The target is the retrovirus-related Pol polyprotein from transposon TNT 1-94 of Solanum, possibly just one domain of it.

Target sequence: MTEGTLVKTHLDEFNSIIMDLKNIDIKIESEDQAIIMLCFLPLSYDTFVDTFLYGKDSISLDDVSNALKSKALKSFLNSKTGKNTTYEL

Starting minibinder: PSERERRRAERARRREERRAFLYAALRSRRDSEGMREALRKAAEMARLVKAGFSREELERIADERMREIDRRYGPSSPVAELFRFLLDLILER

Structure prediction before any mutation:
């Protein structure tokens, strides 16, 4: 599974959870969603998470989502150049 | 201030308090597996509400799931607090 597929899978699952809440008229505020989405990421994303914790008054859901997609794209491009060290379990 | 204004201010204060807790959880030692579990269990509860389970059944299931989370992660853990926050919203506590 590529990092792009992993990020898409995580975002899809997160959005499905948010939709389940919306279906019973519960709306989580955007900043709270962003914080929870960051907590949702695997531990290997600690450096990515730190980027959002420092230097900002609040965390934007759109910024987190876009940065995740950009990170996944960069990882994909590095993989296409033969620098792949991915483990499968 | 009116009773309506007092209730809005109290709800806003509780939201701010929980948001501050979420930031603290994010800054501390992360437990991504626990956070994912809390979110999934909350989504399950939301689906039970949608399916029309009785209030009594929902409260019993929620208490059981909260106890499981408390045992596994600790009642003061970020995971337990996230799940409690979501249950309060889902069950209108």

All structures here are predicted, and every change in binding is computed from them rather than measured.

Is R36→Y, in the binder's second helix, a good idea or a bad idea for binding?

Result: A bad idea; predicted binding drops. Arginine hydrogen-bonds to target H10 and lies against both H10 and F40, whereas tyrosine keeps only F40. The ring seems a poor replacement for a long, flexible polar chain. The starting sequence remains the working design, the best so far.

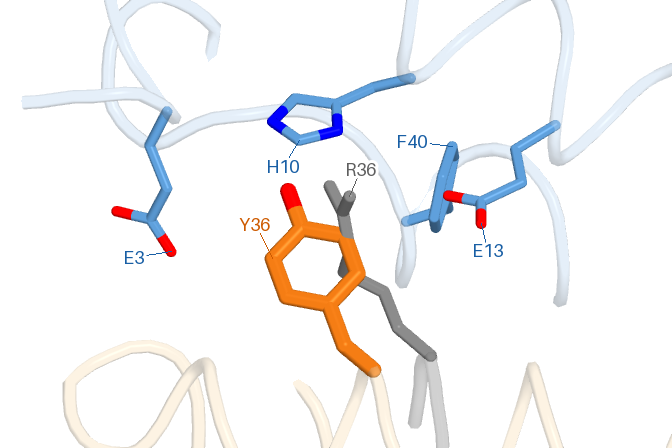
R36→Y near target H10, E13 and F40, with the old side chain gray, the new one orange and target residues blue. The close-ups each come from a single predicted structure, whose polar contacts are dashed; the description keeps to bonds found in a majority of the models.

What is the verdict on I69→F, in the binder's third helix: a help, a hindrance or neither?

Result: A help, the model predicts. Neither side chain makes steady contact with the target. Elsewhere, binder R29 gains contacts with target C39 and the L41 backbone, and binder S32 with L43, while binder M35 loses C39. The larger ring may adjust the binder's own packing, an indirect effect. F69 joins the working design.

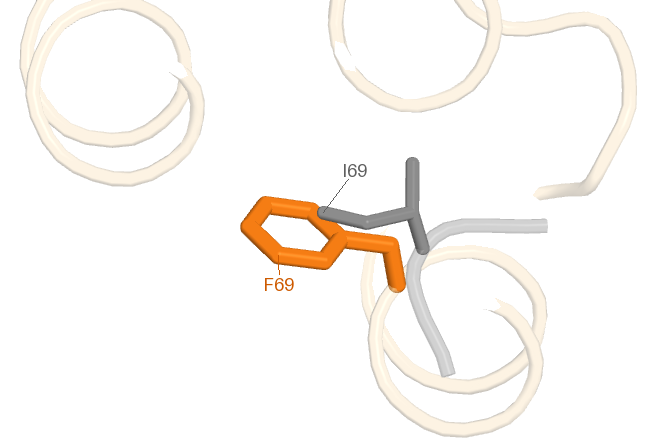
I69→F, with no target residue close enough to draw.

Is the S32→F variant, altered in the binder's second helix, better, worse or the same as the working design?

Result: Worse, as modelled. Serine sits against target loop residues P42 and L43 and hydrogen-bonds to the L43 backbone. Phenylalanine touches L41 and P42 instead and cannot make that bond. A small side chain probably fits this loop better, and S32 stays.

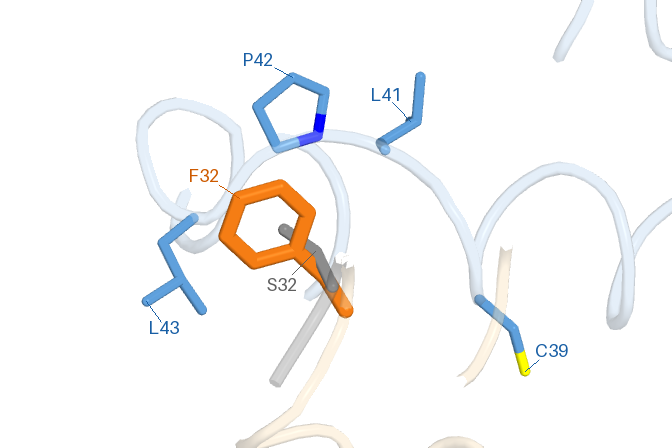
S32→F beside target L41, P42 and L43.

Which way does affinity move with R18→E, in the binder's first helix?

Result: Downward, by prediction. Arginine forms salt bridges with target E29 and D32, while glutamate holds no steady contact. Reversing the charge likely turns attraction to this acidic patch into repulsion, so R18 is kept.

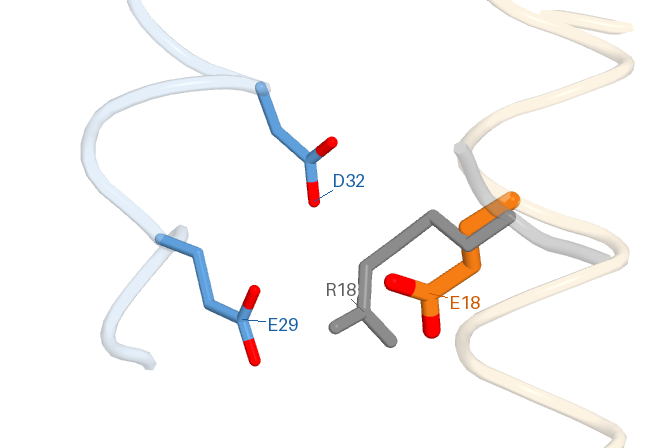
R18→E with target E29 and D32.

How would you categorise A43→R, in the binder's second helix: affinity-enhancing, affinity-reducing or affinity-neutral?

Result: Strongly affinity-reducing in the model. Both side chains rest on target I17 and D20, but arginine forms no salt bridge with the aspartate. Contacts shift elsewhere, with binder L22, for example, losing target I36. A long, charged chain probably crowds a spot where the helices lie close. A43 stays.

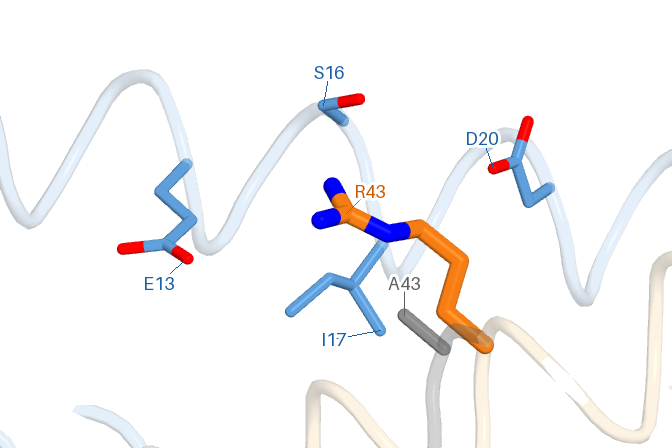
A43→R among target E13, S16, I17 and D20.

After A25→I, in its first helix, does the binder hold the target more or less tightly?

Result: More tightly, the prediction suggests. Both residues only graze target C39, so direct contact explains little. Binder M35 regains C39 and binder R19 picks up target I35, hinting that the extra hydrophobic bulk helps seat the helices. I25 is carried forward alongside F69.

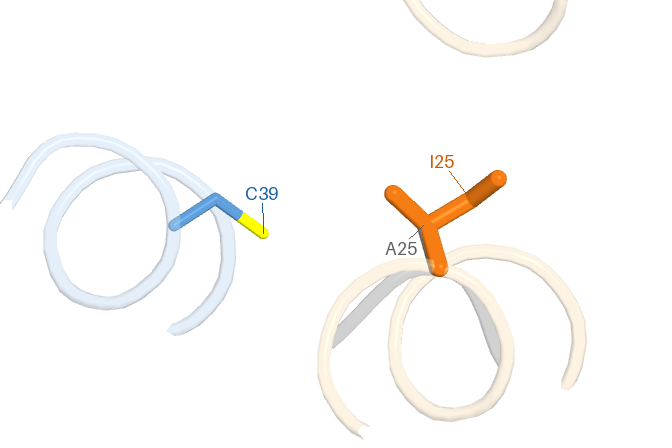
A25→I next to target C39.

Good idea or bad idea: A80→S, in the binder's fourth helix?

Result: Neither, really; computed binding holds about steady. Neither residue has a lasting target contact, so the added hydroxyl has no evident partner across the interface. The working design keeps A80.

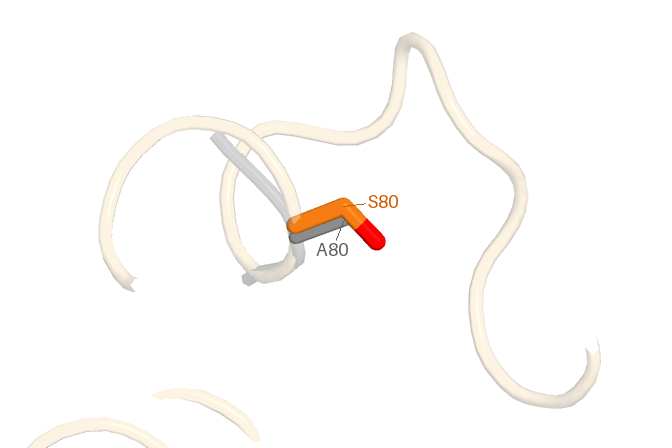
A80→S, with no target residue near enough to show.

Does A43→S, in the binder's second helix, help, hinder or do neither?

Result: Neither, as far as the model can tell. Serine keeps alanine's contact with target I17 and trades packing against D20 for a hydrogen bond to it. Its small size probably explains why it is tolerated where arginine is not. The new bond brings no clear gain, and A43 remains.

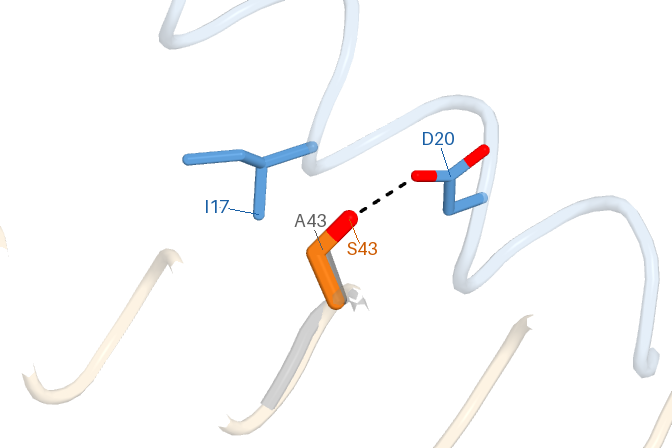
A43→S with target I17 and D20.

Now that the binder carries I25, is the S32→F variant better, worse or the same as the working design?

Result: Predicted to be worse again. Here serine touches target P42 and L43 without the hydrogen bond, so losing that bond cannot explain both outcomes. Phenylalanine keeps both contacts and adds L41, but binder R36 loses its bond to the target F40 backbone while gaining a salt bridge to E13. Bulk is the likelier common problem, and S32 stays.

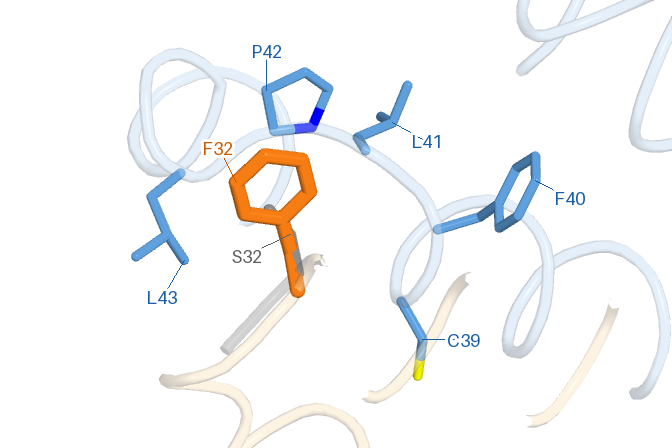
S32→F alongside target residues C39 through L43.

In which direction does A43→Y, in the binder's second helix, move affinity?

Result: Downward, in the computation. Tyrosine keeps target I17 and D20, adds L21 and hydrogen-bonds to D20. However, binder R19 loses its salt bridges to target E29 and D32. As with arginine, a large side chain seems to disturb the wider fit, whatever it gains locally. A43 is retained.

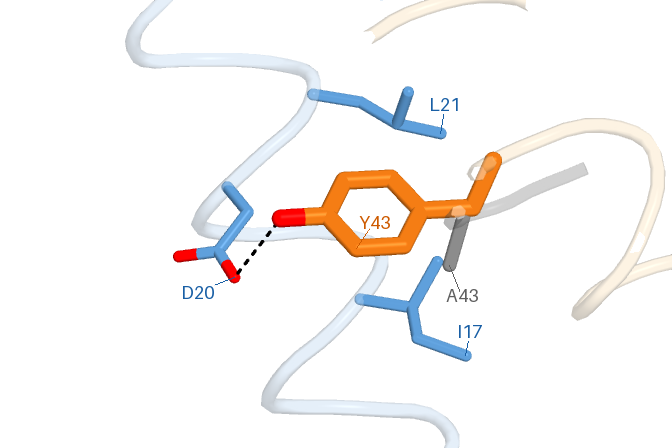
A43→Y against target I17, D20 and L21.

Is R8→E, early in the binder's first helix, affinity-enhancing, affinity-reducing or affinity-neutral?

Result: Roughly affinity-neutral, by prediction. Neither residue engages the target steadily. The charge reversal that costs predicted binding at position 18 seems harmless where there is no salt bridge with the target to break. R8 stays.

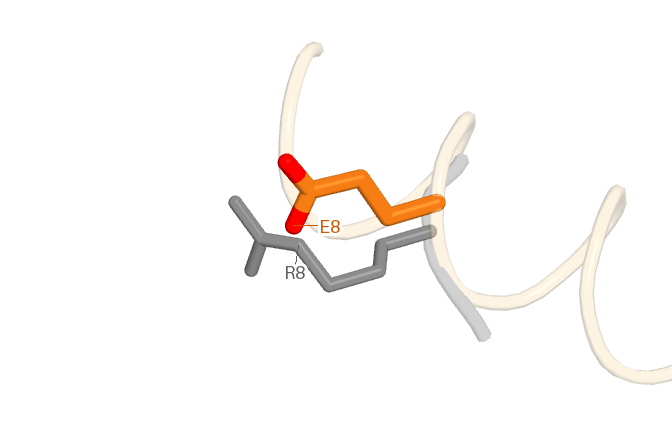
R8→E, with no target residue within drawing range.

With L39→M, in its second helix, does the binder bind more or less avidly?

Result: Apparently neither; modelled binding is about unchanged. Methionine preserves leucine's contacts with target I17, I36 and F40 and also reaches F14. This hydrophobic patch seems to accept either similarly sized nonpolar chain. The working design keeps L39.

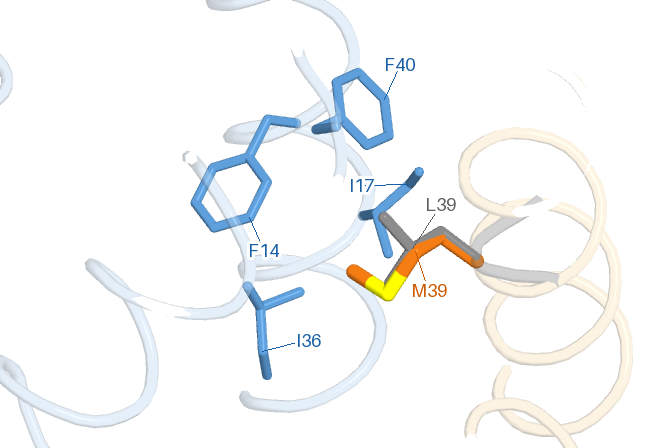
L39→M among target F14, I17, I36 and F40.

Is R29→F, in the loop after the binder's first helix, a good idea or a bad one?

Result: A bad one; expected affinity falls. Arginine lies against target C39, hydrogen-bonds to the L41 backbone and forms a salt bridge with D46. Phenylalanine keeps none of these. Binder R30 takes over the bridge to D46, but that apparently does not make up the loss. R29 stays.

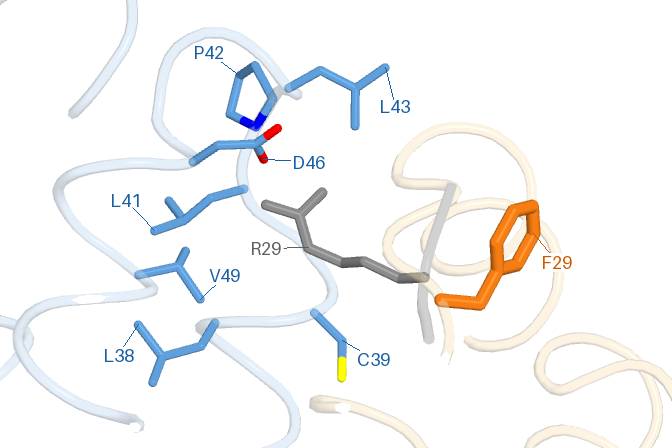
R29→F near target C39, L41, L43 and D46.

What is your verdict on I90→Y, in the binder's fourth helix: help, hindrance or neither?

Result: A large hindrance, the model predicts. Isoleucine nestles against target L21 and I24, while tyrosine loses L21 and touches I24 and I26. Its long, polar-tipped ring probably fits this nonpolar patch less well than a compact branched chain. I90 is kept.

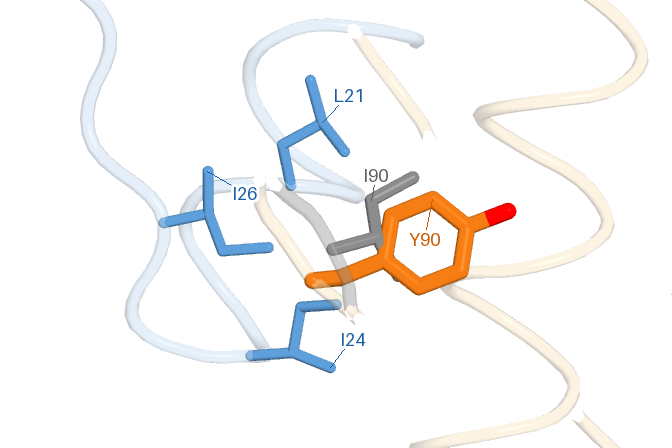
I90→Y with target L21, I24 and I26.

Is the Y23→R variant, altered in the binder's first helix, better, worse or the same as the working design?

Result: About the same, as computed. Tyrosine hydrogen-bonds to target E31 and touches I35 and L53. Arginine instead forms a salt bridge with E31, bonds to the D57 backbone and touches I59. The two sets of contacts appear to be an even trade, and Y23 remains.

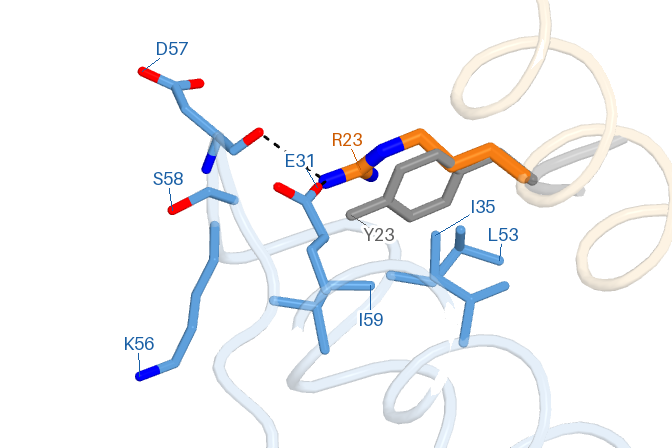
Y23→R near target E31, I35, L53, D57 and I59.

Where does affinity go with R30→E, in the loop after the binder's first helix?

Result: Hardly anywhere, by prediction. Both side chains merely brush target L43. Although R30 pairs with target D46 in the starting design, R29 has that role in the working design, which may be why the reversal is tolerated. R30 stays.

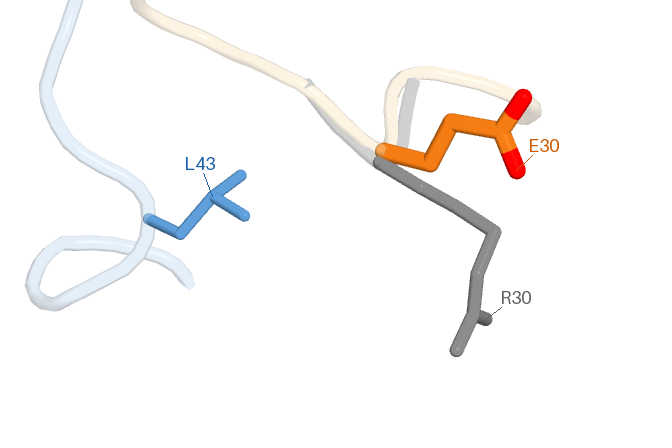
R30→E beside target L43.

Which category fits L26→F, in the binder's first helix: affinity-enhancing, affinity-reducing or affinity-neutral?

Result: Sharply affinity-reducing, as modelled. Leucine sits among target I35, L38, C39, V49 and L53. Phenylalanine loses I35, while binder R19 loses its salt bridges to target E29 and D32 and binder R27 loses L53. The ring is probably too large for the pocket and displaces the helix. L26 is retained.

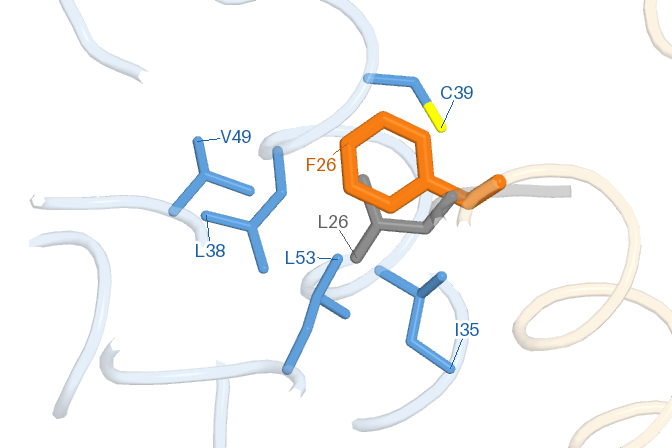
L26→F among target I35, L38, C39, V49 and L53.

The best design overall carries I69→F and A25→I. It is predicted to bind far better than the start, with a confidently modelled interface, although neither substitution makes substantial target contact itself.

Final sequence: PSERERRRAERARRREERRAFLYAILRSRRDSEGMREALRKAAEMARLVKAGFSREELERIADERMREFDRRYGPSSPVAELFRFLLDLILER

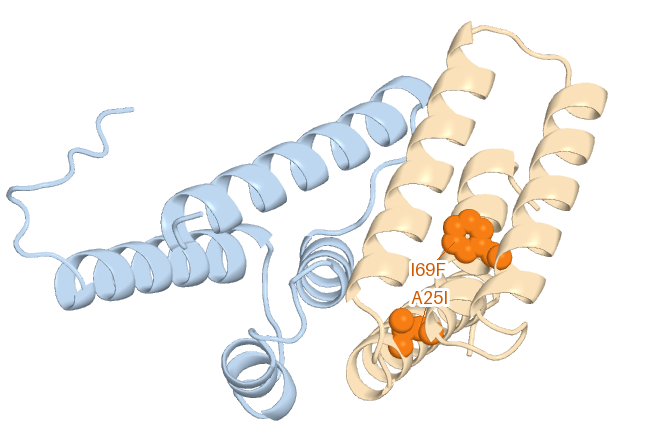
The final complex, with the target pale blue, the binder pale orange and the side chains that differ from the start as orange spheres.

For this target, the predictions favor a snug hydrophobic centre. Binder L26 fills the pocket around target L38, V49 and L53, binder I90 covers L21 and I24, and leucine or methionine at 39 meets I17, I36 and F40. Around that centre they favor arginine at 18 for target E29 and D32, at 29 for D46 and the L41 backbone, and at 36 beside F40. Binder R19, R40 and R47 also pair with acidic target residues, though they are untested, and position 23 accepts tyrosine or arginine facing E31.

The predictions also favor small residues at binder positions 32 and 43, and the larger hydrophobic I25 and F69 behind the contacts. They argue against bulk at 32 and 43, a negative charge at 18, and the aromatic replacements tried at 26, 29, 36 and 90. Extra contacts at one position are no guarantee of better predicted binding.